# Fitting a nanobody to TusB

A tyrosine sits on a helix of TusB, a sulfurtransferase complex subunit from Methanomassiliicoccales, at a site shared with hydrophobic residues, a few charges and a terminal strand. All structures and binding effects here are model predictions, not experimental findings.

Target: MRSKLFIMLKSPHEFTGYDLVRSMGEGAPSAALLFEDAVLFAANAKKGKEIGSVVKDVYVIKDDWEARGLPLAMPGFKIVDYSEAVDLIMERFEQTITV

Starting nanobody: QVQLQESGGGLVQPGGSLRLSCIASGRTDNIDILGWFRQVPGKERTFVSGILAVVGRTYYVNSVKGRFTISRDRAKNTVYLQMNSLKPEDTAVYYCAAKQEYDPKAYWGQGTQVTVSS

Structure prediction before any mutation:
């Protein structure tokens, strides 16, 4: 089974991809990489737990996170810079999927 | 399924300029990232600049900000790296690379040598 990195851009209010992420990530290591307003998952414990329940790891883009000035409600989410995000996309996961 | 071909490397004096080109052919849709890496012999390839196409943004490592500019001509399926104010530490083999949605393989060009020396 191929490891999957789900690229997320939509805010927790707008995101509707839970079933897709759950179904495509089943039986394989999976993670989410949060860009743009999707970083707000890390500031909302209810929504953060919802996405954290369908992937093993959640990565949050540092620049988008810092631009919003929010407290981290999800201590298990990992803040990464663009160099680390490029490594995730290019080297650490077999497939990338925008949801 | 995408094939990448770099060109434009060469020998240049410090302070000089080079423009690298990367022509993409084959299947060129659904690219998540398209960009440039560089490698000095005996060291790992490191990111230089890229287009994260899914978010429509360009990124640069700090050491090249203000000196290098990445751009894309979608009609020609070509990515450019304009390298100005070149320094000896920019000496490396420069690789074009792409990652496409769903495809488990990252694609790399064969590399083009850039040498900055007096």
């Amino acid at each position: 089974m191929r490891s999957k990195l789900f690229i997320m851009l939509k805010s927790p209010h707008e995101f509707t991809g839970y079933d897709l992420v759950r179904s495509m990530g089943e039986g394989a290591p999976s993670a989410a990489l949060l860009f743009e307003d999707a970083v707000l998952f890390a500031a909302n414990a209810k929504k953060g737990k919802e996405i954290g329940s369908v992937v093993k790891d959640v990565y949050v883009i540092k620049d988008d996170w810092e631009a919003r000035g929010l407290p981290l409600a999800m201590p298990g989410f990992k803040i990464v810079d663009y160099s680390e995000a490029v490594d995730l996309i290019m080297e650490r996961f077999e497939q990338t999927i925008t949801v | 399924q995408v094939q990448l071909q770099e060109s434009g490397g060469g020998l240049v004096q410090p302070g000089g300029s080079l423009r690298l080109s990367c022509i993409a052919s084959g299947r060129t849709d659904n690219i998540d990232i398209l960009g440039w890496f560089r490698q000095v012999p005996g060291k790992e390839r490191t990111f230089v600049s890229g287009i994260l196409a899914v978010v429509g943004r360009t990124y640069y490592v700090n050491s090249v900000k203000g000196r290098f500019t990445i751009s894309r001509d979608r009609a020609k399926n070509t990515v450019y790296l304009q390298m100005n104010s070149l320094k000896p530490e920019d000496t490396a083999v420069y690789y074009c690379a792409a990652k496409q949605e769903y495809d488990p393989k990252a694609y790399w060009g064969q590399g083009t040598q850039v040498t900055v020396s007096s």

Numbering is sequential, not by an antibody scheme. Mutated residues belong to the nanobody, and the residues they touch belong to TusB.

## Design 1: aspartate 32 to valine

Q: In CDR1, Asp32 hydrogen-bonds to Thr96. Does this mutation undermine what the starting design does well?

A: No, predicted binding improves greatly, making this the running best. Valine packs against Thr96, probably sparing the cost of burying a charge near hydrophobic residues.

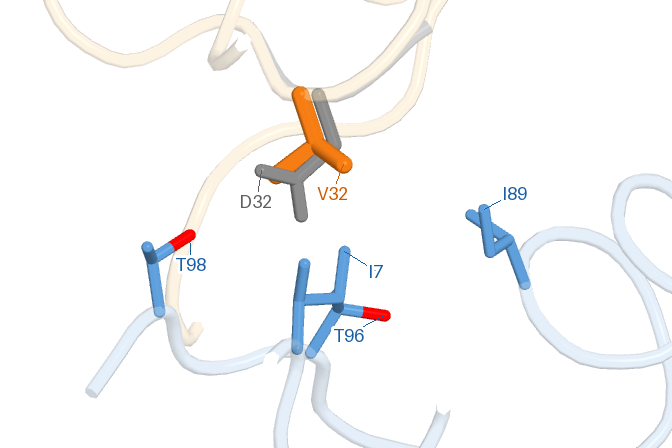
Aspartate 32 to valine (old side chain gray, new orange), with target Ile7, Ile89, Thr96 and Thr98 in blue. Only one of the repeated predictions is pictured each time, with dashes for its possible hydrogen bonds; some don't hold up in repeat predictions, and the text doesn't count them.

## Design 2: lysine 99 to phenylalanine, tyrosine 102 to glutamine

Q: In CDR3, Lys99 touches Ile89 and bonds to Glu94's backbone; Tyr102 touches Met24 and Ile97. Would this variant be preferred?

A: No, the running best is predicted to bind far better. Phe99 reaches Met90 but cannot make lysine's bond, a plausible cost. Gln102 keeps only its backbone bonds to Gln95 and Thr96.

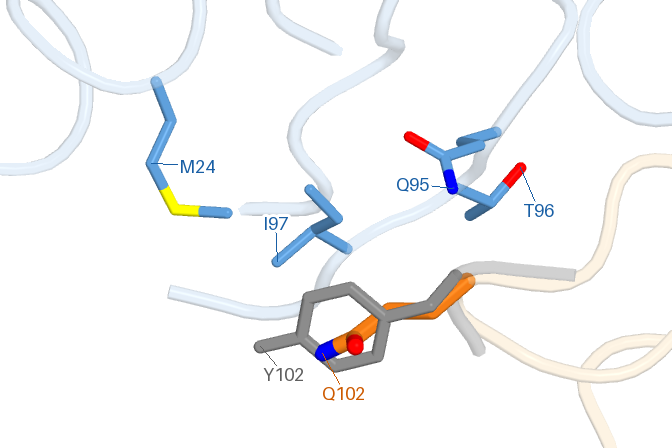
Tyrosine 102 to glutamine, with target Met24 and Ile97.

## Design 3: tyrosine 59 to phenylalanine, proline 104 to lysine

Q: Tyr59 (CDR2) rests on Tyr82, and Pro104 (CDR3) on Arg2 and Glu94. Which way would binding move?

A: Downward, the model predicts. Phe59 adds Val86, but Lys104 brings positive charge near Arg2, which may repel it.

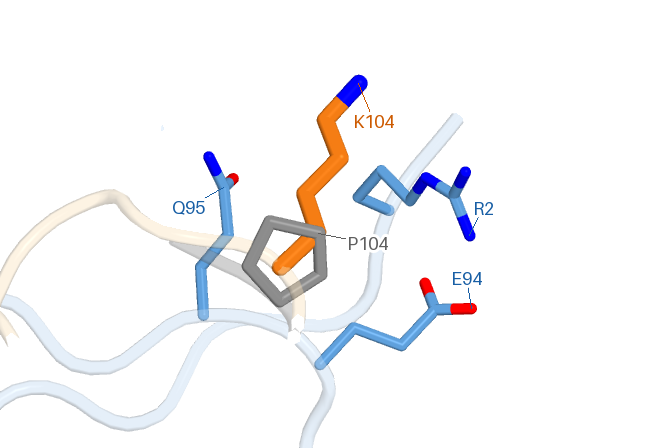
Proline 104 to lysine, with target Arg2 and Glu94.

## Design 4: leucine 52 to glutamine, tyrosine 102 to tryptophan, aspartate 103 to proline

Q: Leu52 (CDR2) touches Phe35, Tyr102 lies along the terminal strand, and Asp103 grazes Glu94. Do these mutations undermine the running best?

A: Yes, severely, in the prediction. No reliable binding arrangement emerges, so contacts cannot identify the cause.

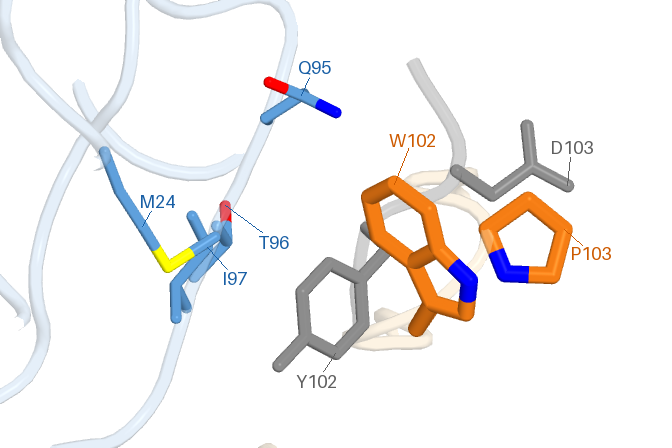
Tyrosine 102 to tryptophan and aspartate 103 to proline, with target Gln95 to Ile97.

## Design 5: arginine 57 to leucine, tyrosine 59 to isoleucine, alanine 106 to methionine

Q: Arg57 forms salt bridges with Glu36 and Asp64, Tyr59 touches Tyr82, and Ala106 brushes Met90. Would this variant be preferred?

A: No; neither is predicted to bind better, so the running best stays. Leu57 meets Tyr82, Ile59 adds Val86 and Met106 contacts Met90, perhaps offsetting the lost salt bridges.

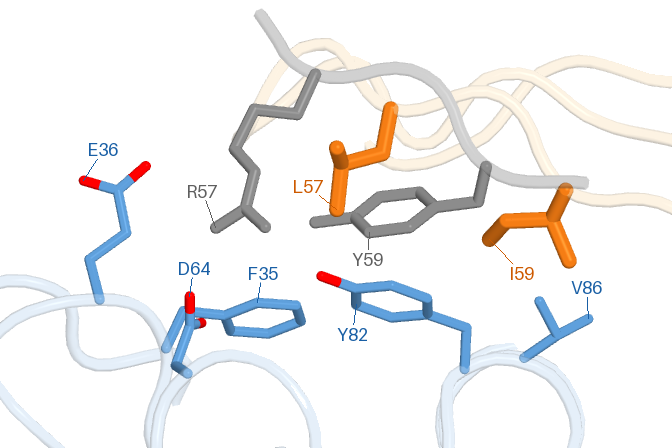
Arginine 57 to leucine and tyrosine 59 to isoleucine, with target Glu36, Asp64 and Tyr82.

## Design 6: tyrosine 102 to arginine, proline 104 to threonine

Q: Tyr102 contacts Met24 and Ile97; Pro104 contacts Arg2 and Glu94. Where would binding go?

A: Most likely downward. Arg102 loses Met24, while Thr104 hydrogen-bonds to Arg2. Losing proline's rigidity may outweigh that bond.

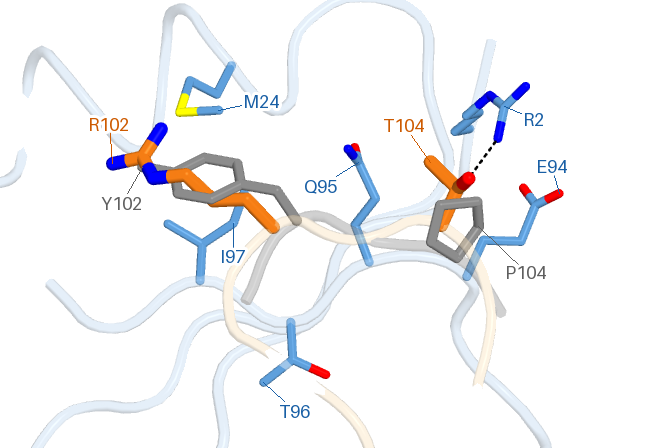
Tyrosine 102 to arginine and proline 104 to threonine, with target Arg2, Met24 and Ile97.

## Design 7: tyrosine 59 to phenylalanine, proline 104 to glycine

Q: Tyr59 leans on Tyr82, and Pro104 on Arg2 and Glu94. Does this pair undermine the running best?

A: Yes, predicted binding weakens. Phe59 again adds Val86, but Gly104 hardly reaches proline's partners and may loosen the loop.

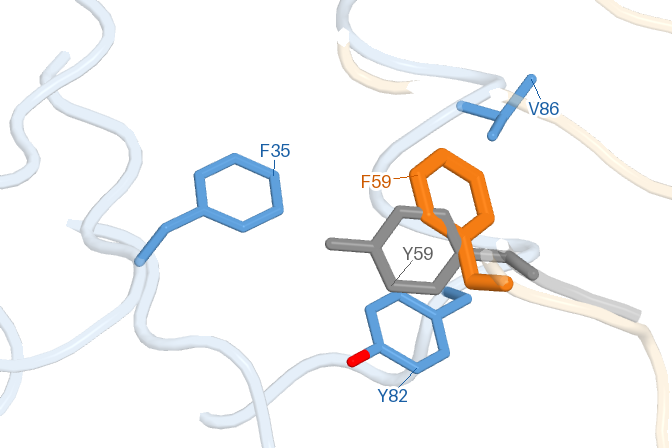
Tyrosine 59 to phenylalanine, with target Tyr82 and Val86.

## Design 8: leucine 52 to tryptophan, glutamine 100 to leucine, tyrosine 102 to serine

Q: Leu52 touches Phe35, Gln100 skims Thr96, and Tyr102 covers Met24 and Ile97. Would this variant be preferred?

A: No, the running best is expected to bind better. Trp52 adds Ile61, Ala85, Val86 and Ile89, Leu100 has no lasting contact, and Ser102 keeps only backbone bonds. Tryptophan may be too bulky, though it is not tested alone.

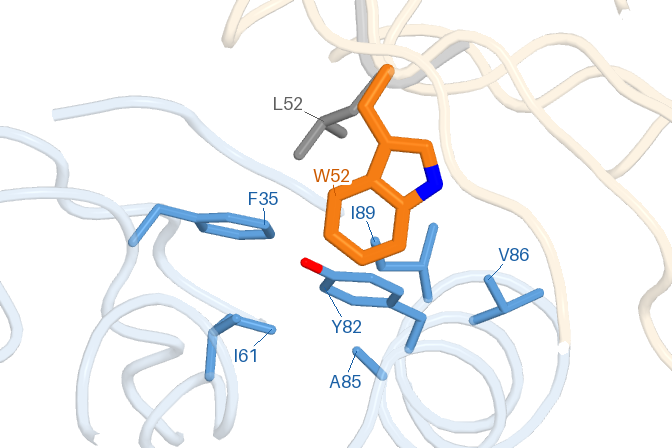
Leucine 52 to tryptophan, with target Phe35, Ile61 and Val86.

## Design 9: valine 54 to aspartate

Q: Val54 in CDR2 packs against Thr98. Which way would binding move?

A: Sharply downward, in the model. Aspartate scarcely touches Leu9 and Thr98, and its charge probably suits the hydrophobic surroundings poorly.

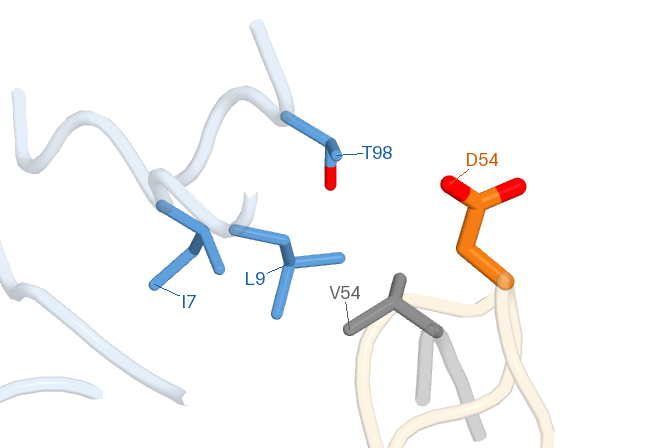
Valine 54 to aspartate, with target Ile7, Leu9 and Thr98.

## Design 10: isoleucine 33 to serine, lysine 99 to arginine, tyrosine 102 to phenylalanine

Q: Ile33 touches Val86, Lys99 bonds to Glu94's backbone, and Tyr102 touches Met24 and Ile97. Do these mutations undermine the running best?

A: Yes, predicted binding falls steeply, with no dependable placement on TusB. Serine may remove needed hydrophobic surface, but no contacts confirm this.

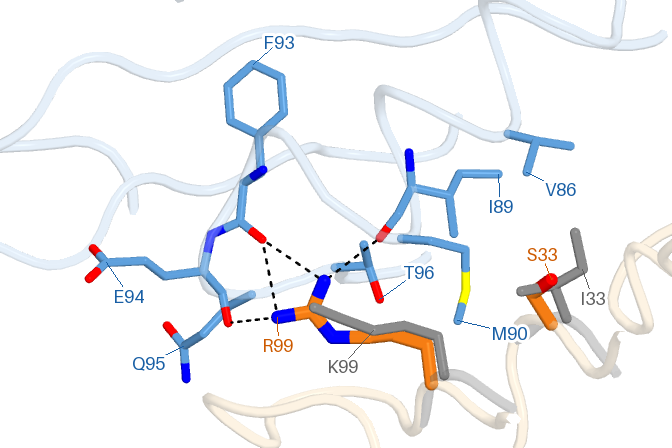
Isoleucine 33 to serine and lysine 99 to arginine, with target Val86, Ile89 and Glu94.

## Design 11: valine 32 to threonine, proline 104 to aspartate

Q: Val32 rests against Thr96, and Pro104 against Arg2 and Glu94. Would this variant be preferred?

A: No, the prediction favors the running best. Thr32 hydrogen-bonds to Thr96 and Asp104 forms a salt bridge with Arg2, but these may not repay the cost of shedding water.

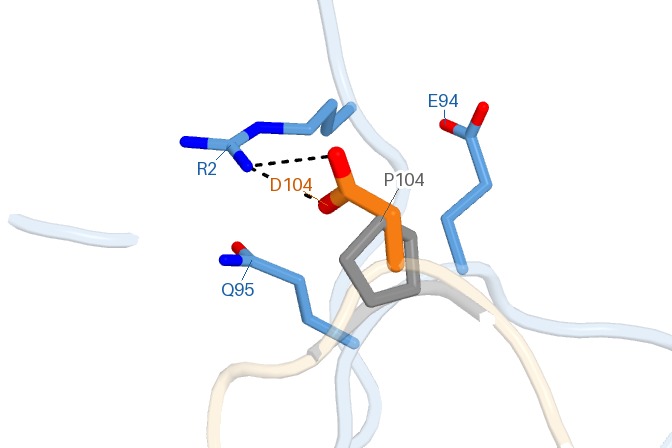
Proline 104 to aspartate, with target Arg2 and Glu94.

## Design 12: isoleucine 33 to leucine, leucine 52 to phenylalanine

Q: Ile33 touches Val86, and Leu52 touches Phe35. Where would binding go?

A: Upward, the model predicts, and this becomes the running best. Leu33 adds Ile89 and Met90; Phe52 adds Tyr82, Ala85, Val86 and Ile89. Together they probably fit the hydrophobic helix face more closely.

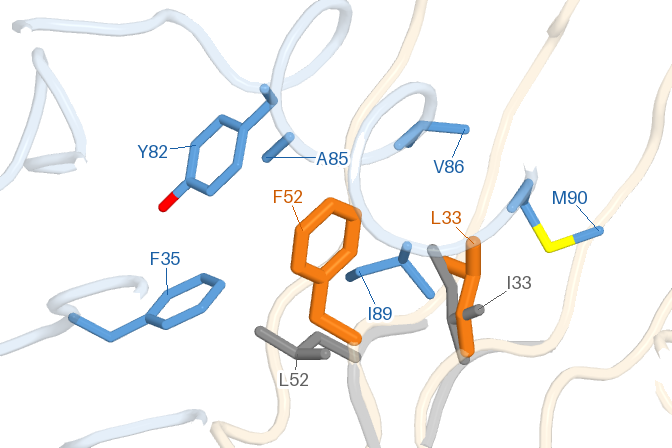
Isoleucine 33 to leucine and leucine 52 to phenylalanine, with target Phe35, Val86 and Met90.

## Design 13: glutamate 101 to aspartate, aspartate 103 to alanine, proline 104 to aspartate

Q: Glu101 bonds to Thr98, Asp103 grazes Glu94, and Pro104 touches Arg2, Glu94 and Gln95. Do these mutations undermine the running best?

A: No, predicted binding keeps pace, and none is kept. Asp101 adds a bond to Thr96, Ala103 stays peripheral, and Asp104 pairs with Arg2. These gains may balance the loss of proline.

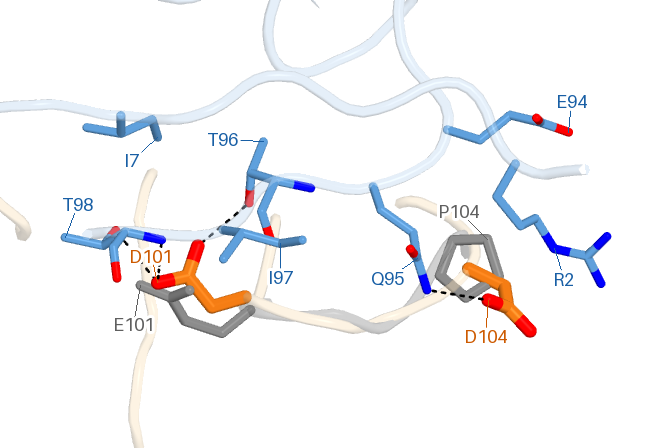
Glutamate 101 and proline 104 to aspartate, with target Arg2, Thr96 and Thr98.

## Design 14: tyrosine 59 to phenylalanine, tyrosine 102 to phenylalanine

Q: Tyr59 contacts Tyr82 and Ser83; Tyr102 contacts Met24 and Ile97. Would this variant be preferred?

A: No; predicted binding is similar, so both tyrosines stay. Phe59 trades Ser83 for Val86, and Phe102 keeps its contacts. Both hydroxyls seem dispensable, pointing to position 104 in designs 3 and 7.

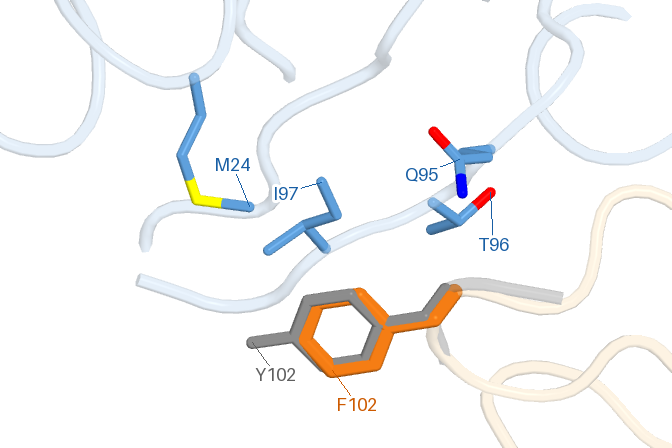
Tyrosine 102 to phenylalanine, with target Met24 and Ile97.

## Design 15: valine 32 to lysine, leucine 33 to tyrosine, tyrosine 59 to phenylalanine

Q: Val32 touches Ile89 and Thr96, Leu33 spans Val86, Ile89 and Met90, and Tyr59 meets Tyr82 and Ser83. Which way would binding move?

A: Far downward, the model predicts. Lys32 only brushes Thr98, Tyr33 loses Ile89, and Phe59 loses Ser83. Charge and bulk probably disrupt CDR1's fit.

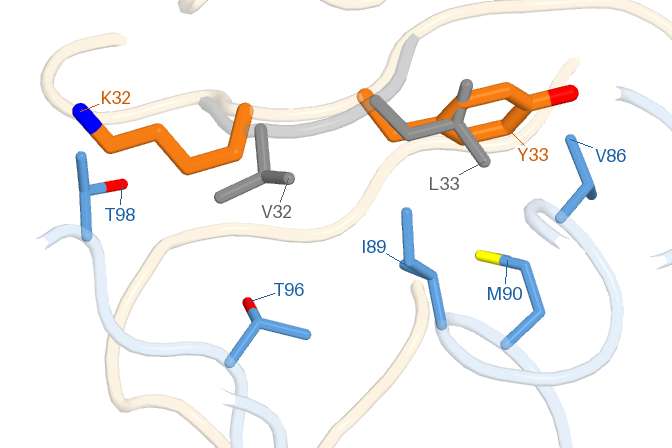
Valine 32 to lysine and leucine 33 to tyrosine, with target Ile89, Met90 and Thr96.

## Design 16: valine 32 to isoleucine, tyrosine 102 to arginine, proline 104 to glycine

Q: Val32 touches Ile89 and Thr96, Tyr102 touches Met24 and Ile97, and Pro104 touches Arg2, Glu94 and Gln95. Do these mutations undermine the running best?

A: Yes, predicted binding drops greatly. Ile32 loses Ile89, Arg102 retains only backbone bonds, and Gly104 makes little contact. A looser CDR3 may contribute.

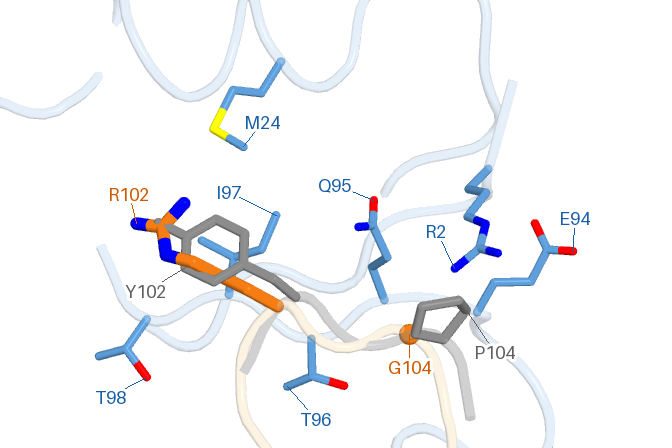
Tyrosine 102 to arginine and proline 104 to glycine, with target Arg2, Met24 and Ile97.

## Design 17: valine 32 to isoleucine, alanine 97 to methionine, tyrosine 102 to serine

Q: Val32 meets Ile89 and Thr96, Ala97 grazes Met90, and Tyr102 covers Met24 and Ile97. Would this variant be preferred?

A: No; neither is predicted to bind better, so nothing changes. Ile32 keeps Thr96 and Ser102 keeps its backbone bonds. Met97 packs against Met90, possibly compensating for lost contacts.

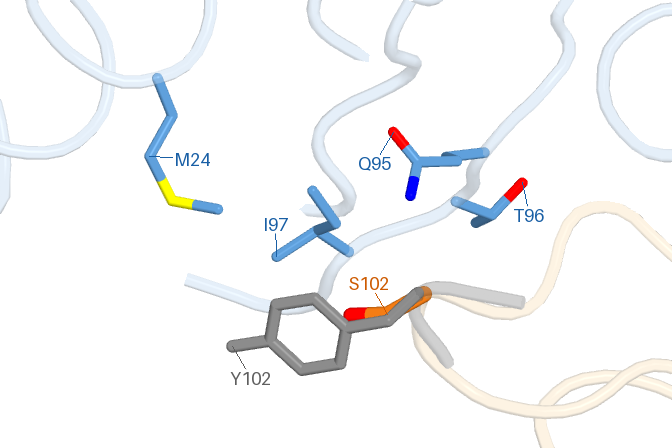
Tyrosine 102 to serine, with target Met24 and Ile97.

## Design 18: leucine 34 to isoleucine, glutamate 101 to aspartate, lysine 105 to glycine

Q: Leu34 and Lys105 make no lasting contact; Glu101 touches Ile97 and bonds to Thr98. Where would binding go?

A: Most likely upward, giving a new running best. Ile34 stays off the interface, Asp101 adds bonds to Thr96 and Ile97's backbone, and Gly105 bonds backbone to backbone with Glu94. CDR3 probably grips the strand better, though the credit cannot be divided.

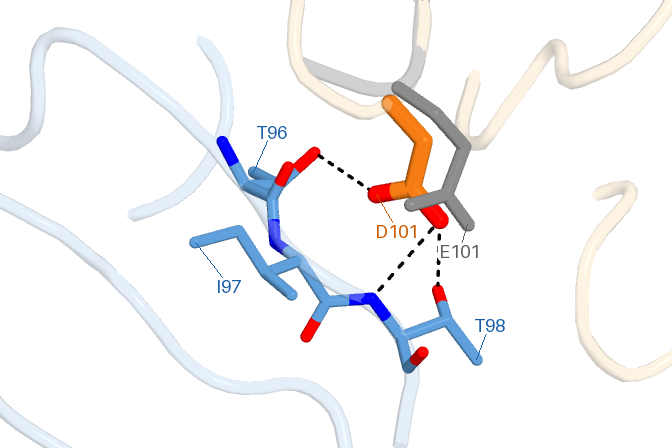
Glutamate 101 to aspartate, with target Thr96, Ile97 and Thr98.

## Design 19: glutamine 100 to glycine, tyrosine 102 to threonine

Q: Gln100 skims Thr96, and Tyr102 touches Ile97. Does this pair undermine the running best?

A: No, predicted binding holds level, and neither is kept. Gly100 still skims Thr96. Thr102 loses Ile97 but keeps its backbone bonds, which may matter more than the ring.

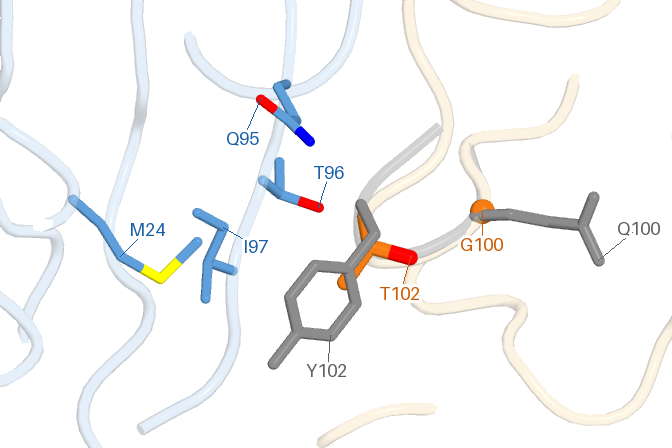
Glutamine 100 to glycine and tyrosine 102 to threonine, with target Gln95 to Ile97.

## What TusB wants from a binder

Design 18 is the overall best, with a confidently modelled interface and far better predicted binding than the start. It carries Val32, Leu33, Ile34, Phe52, Asp101 and Gly105.

Final nanobody: QVQLQESGGGLVQPGGSLRLSCIASGRTDNIVLIGWFRQVPGKERTFVSGIFAVVGRTYYVNSVKGRFTISRDRAKNTVYLQMNSLKPEDTAVYYCAAKQDYDPGAYWGQGTQVTVSS

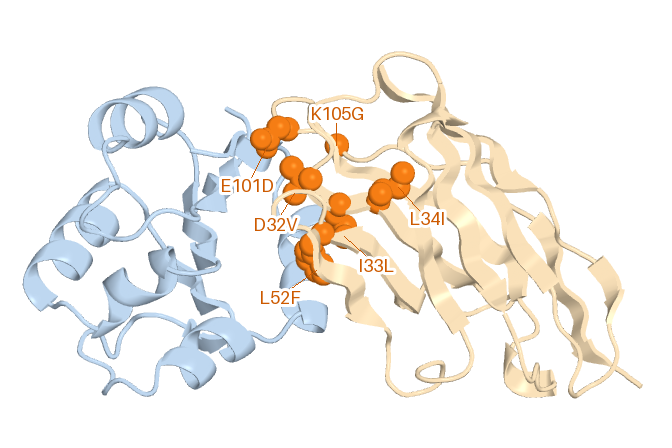
The final complex, with TusB pale blue, the nanobody pale orange and mutated side chains as orange spheres.

The predictions favor well-fitted hydrophobic side chains: the binder's Val32 and Val54 near target Ile7, Leu33 on target Val86, Ile89 and Met90, and Phe52 between target Phe35 and the helix. The binder's framework Phe37, Phe47 and Trp108 complete that cover.

Along target Glu94 to Thr98, they favor hydrogen bonds from the binder's Lys99 and Asp101 and from the backbones of residues 102 and 105, with Pro104 beside target Arg2. Binder positions 57, 59 and 102 tolerate some variation.

They disfavor charge at binder positions 32 and 54 and, less certainly because those mutations come in groups, serine or tyrosine at 33, glutamine or tryptophan at 52, and replacing Lys99 or Pro104.